Mutations in a minibinder against a Ruminococcus head-tail connector protein

The binder covers a surface of the Ruminococcus sp. head-tail connector protein formed by two loops and the adjoining ends of helices, where hydrophobic side chains lie among polar and charged ones. The binder itself is a helical protein of 84 residues.

Target sequence: MAVSNEIEAVKVSLRINTVLFDDEISALIDSAKSDMAGAGVDVNDKNSTALVMQAIKFYCRAYFSVTADSEWARHYEDLRDAMAARGAQTE

Starting binder sequence: SLYEEIRRDVVERARRLAARDPEAAELVARNADRIVRALVRAVEKGLSKEEVERGLRQIFPGMPRAVARGFAESAQRRREERRA

Structure prediction before any mutation:
Amino acid sequence: MAVSNEIEAVKVSLRINTVLFDDEISALIDSAKSDMAGAGVDVNDKNSTALVMQAIKFYCRAYFSVTADSEWARHYEDLRDAMAARGAQTE
Amino acid sequence: SLYEEIRRDVVERARRLAARDPEAAELVARNADRIVRALVRAVEKGLSKEEVERGLRQIFPGMPRAVARGFAESAQRRREERRA
């Protein structure tokens, strides 16, 4: 479950100032973390906190919008895969 | 349930829009679940009509003001019913 400061960070990134969609944003954050974990990213690694948050922002930008097509999905996937590759090197 | 009551309101508004403003009706239909969840949230948080209208138009800028206002009025009506 997404914590309050993650929701607020995403809202700042997306320039959202309404609470109407907080539940949707929370669900998207959880989806991003699940997808990252499935790709091999350690989402709880304290050394990766900033990168994980950046990936979450890309994911939410890609999937919160009213359009399905977004270059932000590609940015998310690239960052996810880079983080996963880094983790594989240390395991 | 509140969700189902609000979903009925949203579906009915989309149906009424279809002839007069088919682009708005498509926007509403495409985003129906998101709009319903937002309106449920509005009732739960006790947001004013103005806050709801503004929030909907921020996220769905193609939504006409009158449509957003109508949704806000629906949420207000359901909120008042729950307090009665």

All structures and binding effects described here are computed predictions, and none is an experimental measurement. Each mutation is made in the working design, the best binder so far, which at first is the starting sequence.

1. What happens with p.Leu47Gln, in a binder loop, and p.Gln58Glu, in helix 3? Predicted affinity rises, and this becomes the working design. Leu47 rests against target Val19 and Leu20, which Gln47 only grazes. Gln58 contacts target Ile16 and hydrogen-bonds to Asn17 and the backbone of Arg15 and Asn17; Glu58 instead lies against target Asn17 and Thr18, bonding to both backbones. A carboxylate may suit this loop's amide groups, but this design cannot separate the two mutations.

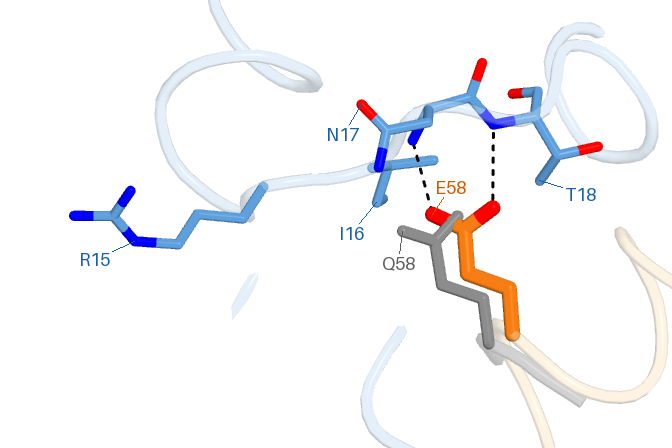
The p.Gln58Glu site, with the old side chain gray, the new one orange, and target Arg15, Ile16, Asn17 and Thr18 blue. Only one of the repeated predictions is pictured each time, with dashes for its possible hydrogen bonds; only those that persist from model to model count as bonds in the text.

2. What does p.Lys45Glu do in helix 2? Predicted affinity falls sharply. Lys45 has no steady target contact, yet the variant cannot be placed reliably, so contacts do not explain the loss. Added negative charge may be unwelcome near the target's acidic Asp22, Asp23 and Glu24.

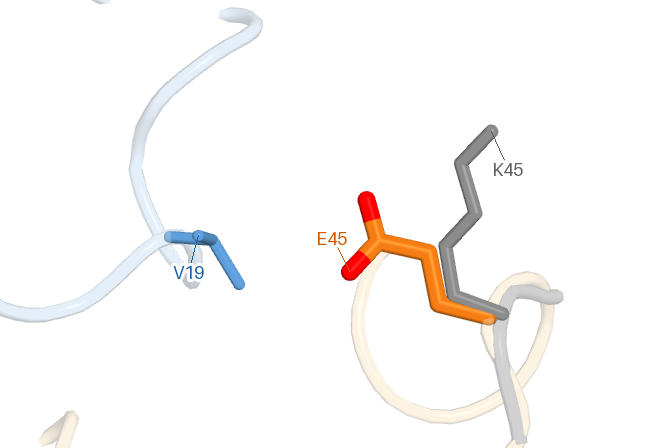
The p.Lys45Glu variant, laid onto the earlier pose, with target Val19.

3. How do p.Gln47Val in the loop and p.Ile59Phe in helix 3 fare? Predicted affinity falls a long way, and the binding arrangement becomes uncertain. Gln47 only skims the target, whereas Ile59 nestles among target Ile16, Thr18, Phe21 and Phe64. An aromatic ring may fit that space poorly, though Val47 could also contribute.

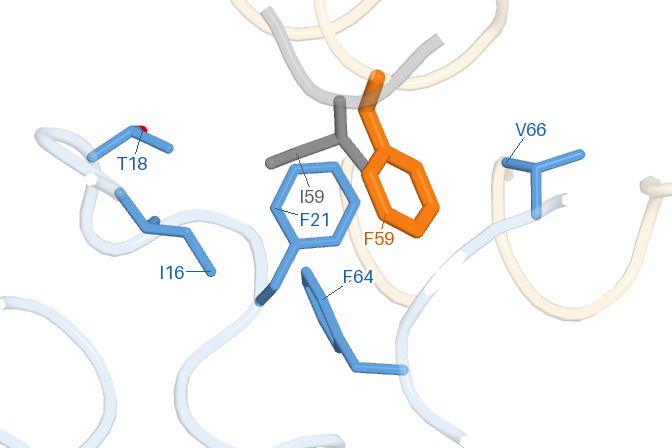
The p.Ile59Phe site with target Ile16, Thr18, Phe21 and Phe64.

4. What follows from p.Asn31Asp and p.Arg34His, both in helix 2? Predicted affinity falls steeply, with no dependable pose. Asn31 just brushes target Val66, but Arg34 forms a salt bridge with target Glu24 and a hydrogen bond to the Phe64 backbone. Histidine, shorter and mostly neutral, probably cannot do both, and Asp31 adds negative charge near an acidic surface.

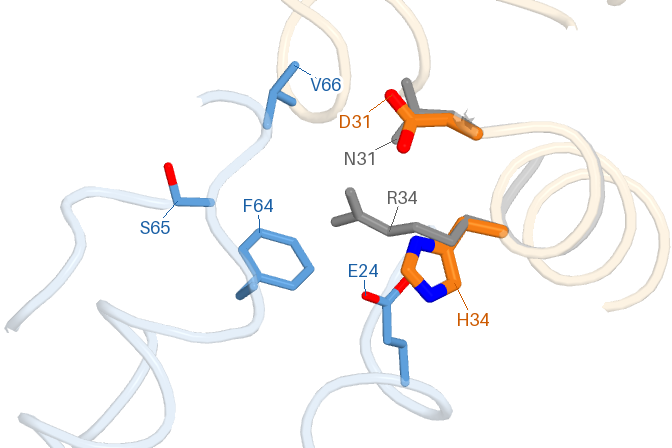
The p.Arg34His and p.Asn31Asp mutations, overlaid on the earlier pose, with target Glu24, Phe64, Ser65 and Val66.

5. What about p.Asn31Trp with p.Ile59Leu? There is a large fall in predicted affinity, and the binder's position is unresolved. Leucine branches differently from isoleucine, which could disturb the fit around target Phe21 and Phe64. Tryptophan adds bulk where Asn31 scarcely reaches target Val66, so either mutation may be responsible.

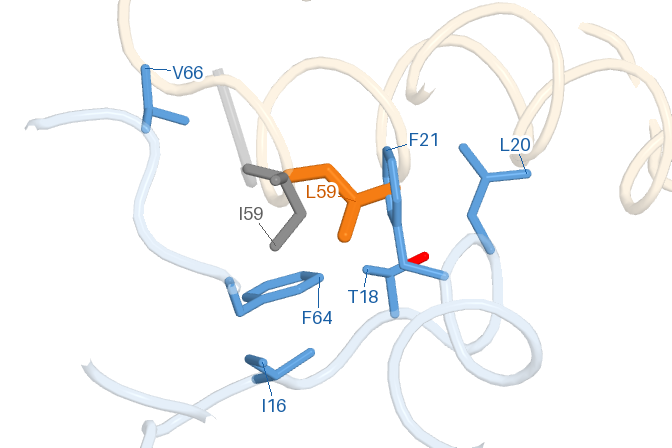
The p.Ile59Leu site, superimposed on the earlier pose, with target Ile16, Phe21 and Phe64.

6. How does the design respond to p.Ala38Arg and p.Ile59Ser? Predicted affinity falls heavily, and no reliable complex emerges. Ala38, in helix 2, sits against target Leu20 and Phe21, beside the patch Ile59 covers. A long, charged arginine may crowd this hydrophobic surface, while a small, polar serine would leave part of it uncovered.

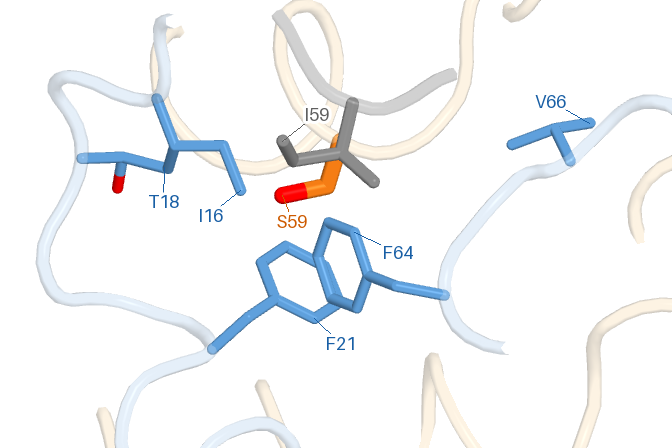
The p.Ile59Ser site, on the earlier pose, with target Ile16, Thr18, Phe21 and Phe64.

7. What is the effect of p.Ala42Ile in helix 2? Predicted affinity falls greatly. Ala42 makes only glancing contact with target Leu20, and the isoleucine variant has no trustworthy placement. The small gap may not hold a branched side chain, and isoleucine also favors helices less than alanine does.

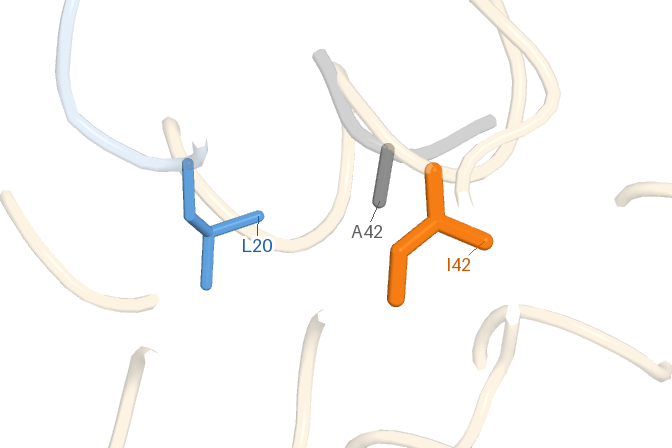
The p.Ala42Ile variant, laid over the earlier pose, with target Leu20.

8. What comes of p.Arg34Gln with p.Ile59Val? Predicted affinity falls sharply. Gln34 contacts target Phe21 and hydrogen-bonds to Glu24, but lacks arginine's salt bridge and its bond to the Phe64 backbone. Val59 keeps target Ile16, Phe21 and Phe64 but loses Thr18. Binder Glu58 gains a hydrogen bond to target Asn17, apparently too little to compensate.

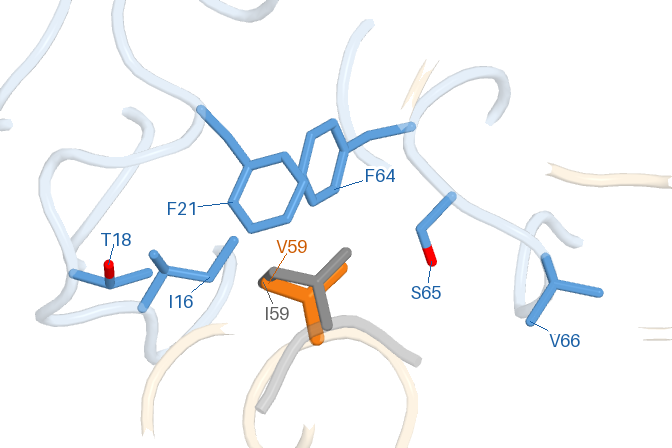
The p.Ile59Val site with target Ile16, Thr18, Phe21 and Phe64.

9. Where do p.Arg41Trp and p.Ile59Trp lead? Predicted affinity falls far below that of the working design, leaving the pose in doubt. Arg41, in helix 2, forms salt bridges with target Asp22 and Asp23, contacts Leu20 and bonds to the Val19 backbone. Tryptophan cannot supply that charge, and may be too large for Ile59's niche.

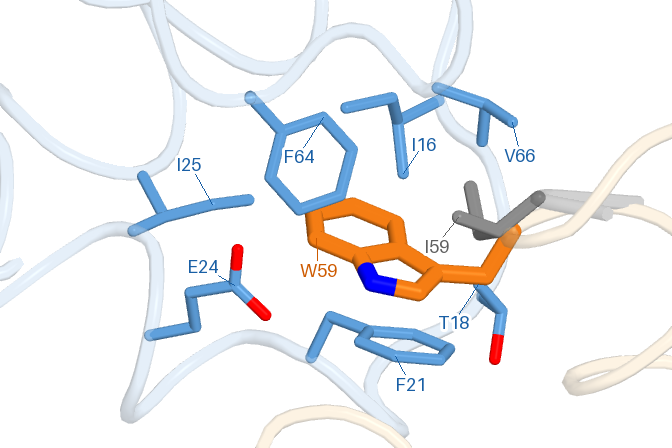
The p.Ile59Trp site, overlaid on the earlier pose, with target Ile16, Phe21, Ile25 and Phe64.

10. What does p.Arg34Ser do by itself? Predicted affinity falls steeply, and the binder has no settled placement. Serine is uncharged and probably too short to link target Glu24 with the Phe64 backbone. As a lone mutation, it shows that the prediction depends on binder position 34.

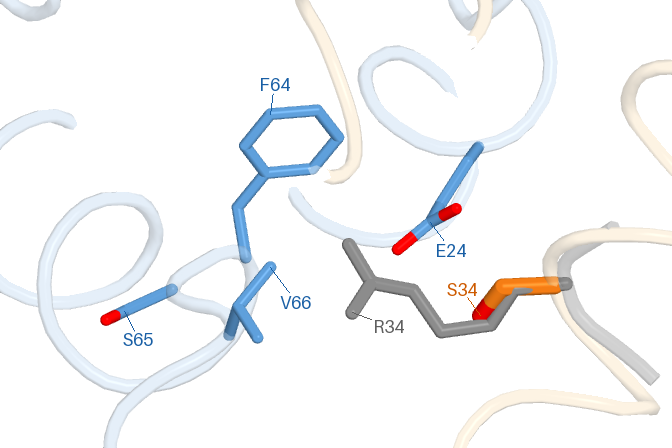
The p.Arg34Ser variant, on the earlier pose, with target Glu24, Phe64, Ser65 and Val66.

11. How do p.Arg41Phe and p.Phe60Tyr perform together? They bring a large fall in predicted affinity and an uncertain complex. Phe41 cannot replace arginine's salt bridges to target Asp22 and Asp23. Phe60, in a binder loop, lies against target Phe21 and Val66, where tyrosine's hydroxyl could be costly to bury. Their separate effects are unknown.

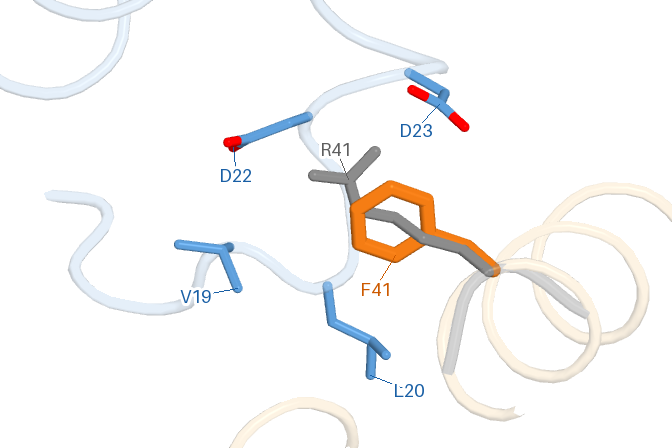
The p.Arg41Phe site, superimposed on the earlier pose, with target Val19, Leu20, Asp22 and Asp23.

12. What happens with p.Ala42Phe? Predicted affinity falls heavily, and the new contacts cannot be assigned. Both phenylalanine and isoleucine do much worse than alanine here, suggesting that the space beside target Leu20 has little room for extra bulk, even when hydrophobic.

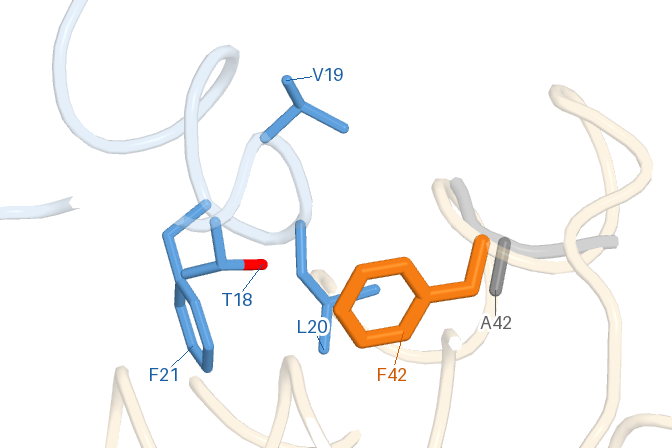
The p.Ala42Phe variant, laid onto the earlier pose, with target Thr18, Val19, Leu20 and Phe21.

13. How does p.Gln47Arg fare in the loop? Predicted affinity rises, and Arg47 joins Glu58 in the working design. Gln47 grazes target Val19 and Leu20, while Arg47 grazes only Val19, and binder Arg41 loses its contact with Leu20. These contacts do not explain the gain; longer-range attraction to the target's acidic residues is one possibility.

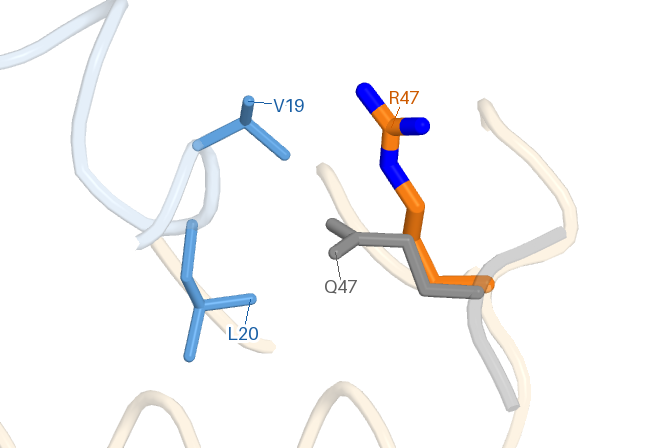
The p.Gln47Arg site with target Val19 and Leu20.

14. What follows when p.Glu58Gln restores the starting residue? Predicted affinity falls sharply. The backbone hydrogen bonds shift from target Asn17 and Thr18 to Arg15 and Asn17, and binder Leu56 loses contact with target Leu20. The side chains are similar in size, so the carboxylate seems to matter, and it plausibly contributes to the gain in design 1.

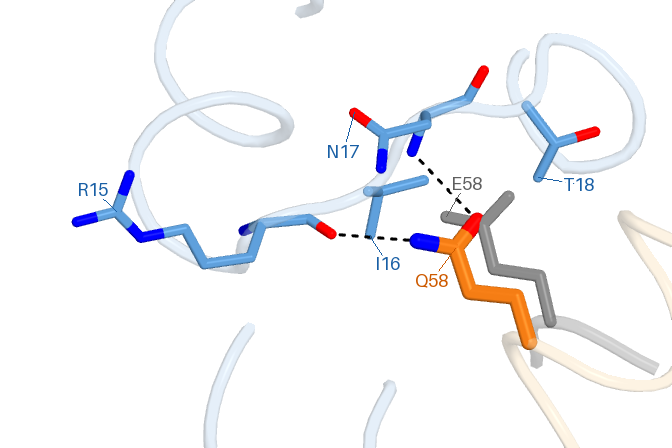
The p.Glu58Gln site with target Arg15, Ile16, Asn17 and Thr18.

15. What about p.Glu58Thr? Predicted affinity falls a long way. Threonine hardly reaches target Asn17 and makes neither of glutamate's backbone bonds. Binder Ala38 and Leu56 lose target Leu20, and binder Ile59 loses Thr18, although binder Arg41 and Arg47 settle against Leu20 and Val19, respectively. Glu58 may therefore help align the neighboring hydrophobic contacts.

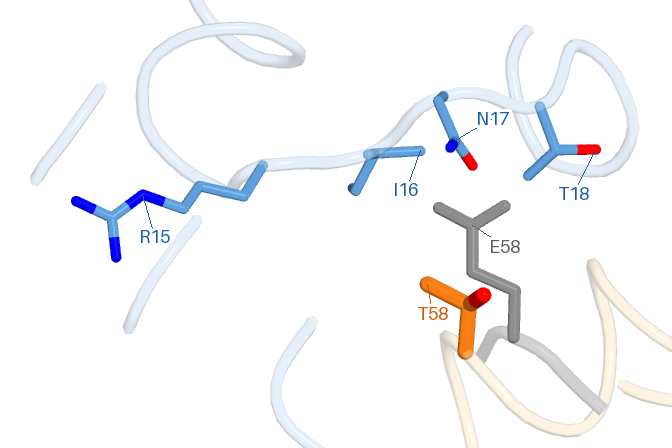
The p.Glu58Thr site with target Arg15, Ile16, Asn17 and Thr18.

16. What is the effect of p.Ile59Glu alone? Predicted affinity falls greatly, without a dependable binding arrangement. Glutamate would put a charge where isoleucine meets target Ile16, Thr18, Phe21 and Phe64. This largely nonpolar setting probably cannot repay the cost of stripping water from a carboxylate.

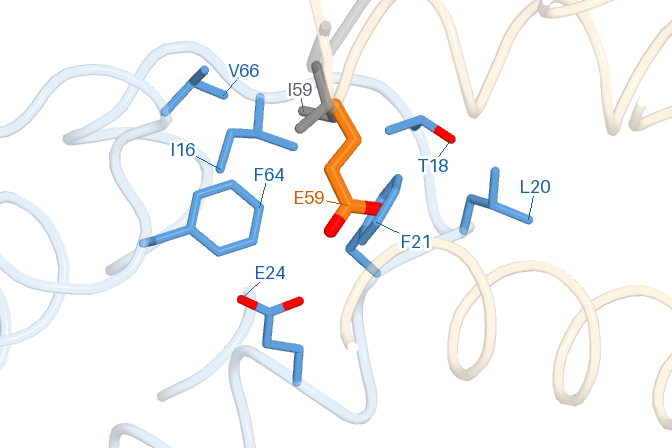
The p.Ile59Glu variant, on the earlier pose, with target Ile16, Thr18, Phe21 and Phe64.

17. What comes of p.Leu27Ile and p.Arg34Trp in helix 2? Predicted affinity falls steeply. Position 27 loses its faint contact with target Val66. Trp34 lies against target Phe21, Glu24, Phe64 and Ser65, without arginine's salt bridge or backbone bond. Binder Arg37 gains contact with target Glu24, and binder Arg41 and Lys45 gain salt bridges to Glu24 and Asp23, respectively. These additions seem not to replace Arg34's interactions, though Ile27 may share responsibility.

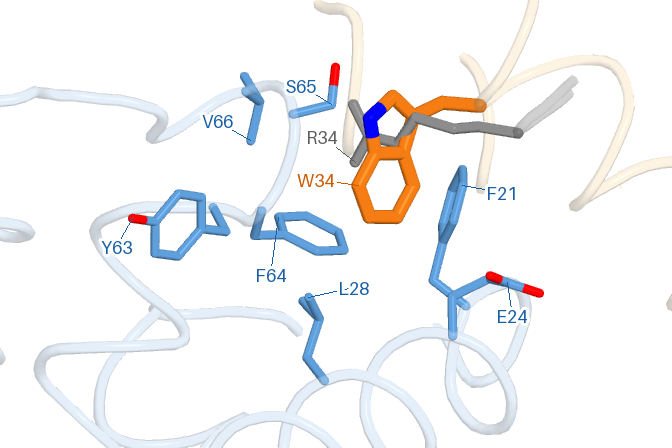
The p.Arg34Trp site with target Phe21, Glu24, Phe64 and Ser65.

18. How does the design respond to p.Arg34Lys and p.Phe60Trp? Predicted affinity falls heavily, and the pose is unresolved. Lysine keeps the charge but may not engage target Glu24 and the Phe64 backbone at once. Tryptophan stays aromatic but could crowd target Phe21 and Val66. Either change could account for the result.

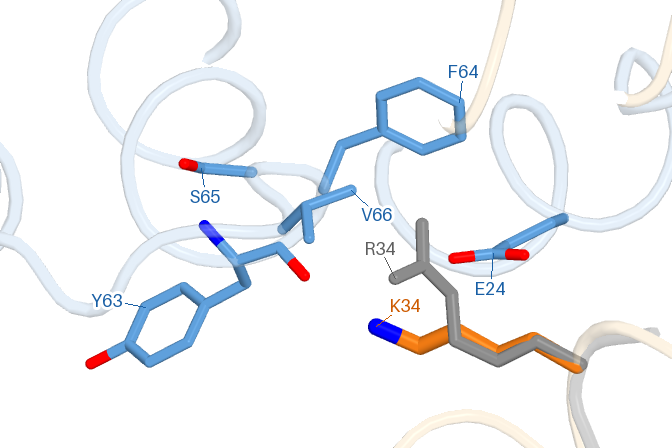
The p.Arg34Lys site, overlaid on the earlier pose, with target Glu24, Tyr63, Phe64 and Val66.

19. What do p.Ala38Val and p.Ile59Gln do together? Predicted affinity falls sharply, with no reliable placement. Valine adds bulk where alanine already meets target Leu20 and Phe21, and glutamine brings a polar amide to Ile59's hydrophobic patch. Both are plausible causes.

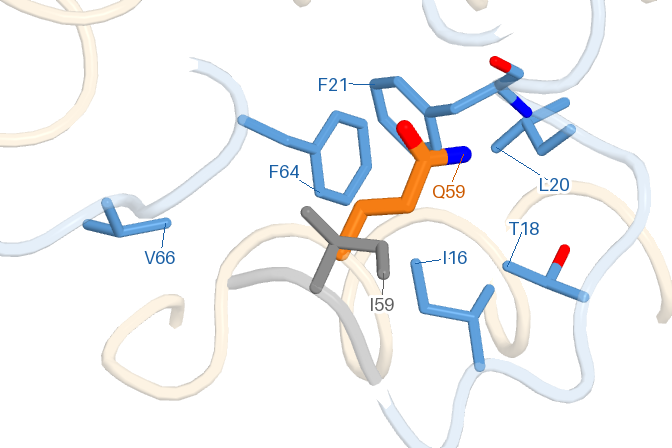
The p.Ile59Gln site, laid onto the earlier pose, with target Ile16, Thr18, Phe21 and Phe64.

The best overall is design 13, which differs from the start by p.Leu47Arg and p.Gln58Glu. Its predicted affinity is far higher than the starting binder's, and its interface is modelled with confidence.

Final binder sequence: SLYEEIRRDVVERARRLAARDPEAAELVARNADRIVRALVRAVEKGRSKEEVERGLREIFPGMPRAVARGFAESAQRRREERRA

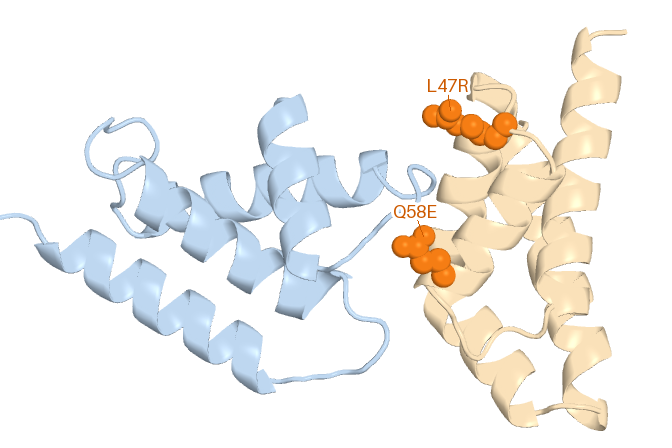
The whole final complex, with the target pale blue, the binder pale orange and the side chains changed by p.Leu47Arg and p.Gln58Glu as orange spheres.

What does this target want from a binder? The predictions favor a closely fitted hydrophobic center: isoleucine at binder position 59 against target Ile16, Thr18, Phe21 and Phe64, a small alanine at 38 against Leu20 and Phe21, leucine at 56 against Leu20, and phenylalanine at 60 against Phe21 and Val66. Around it they favor long, charged side chains: glutamate at 58 for the backbone of target Asn17 and Thr18, arginine at 34 for Glu24 and the Phe64 backbone, and arginine at 41 for Asp23. At 47, arginine is preferred to glutamine despite little direct contact.

The single mutations argue against bulk at binder position 42, glutamate at 45 or 59, serine at 34, and neutral replacements for Glu58. Every design that alters Arg34 or Ile59 has much lower predicted affinity, although most carry a second mutation. The case for binder Ala38, Arg41 and Phe60 rests on contacts and paired mutations, and that for Leu56 on contacts alone, so those preferences are less certain.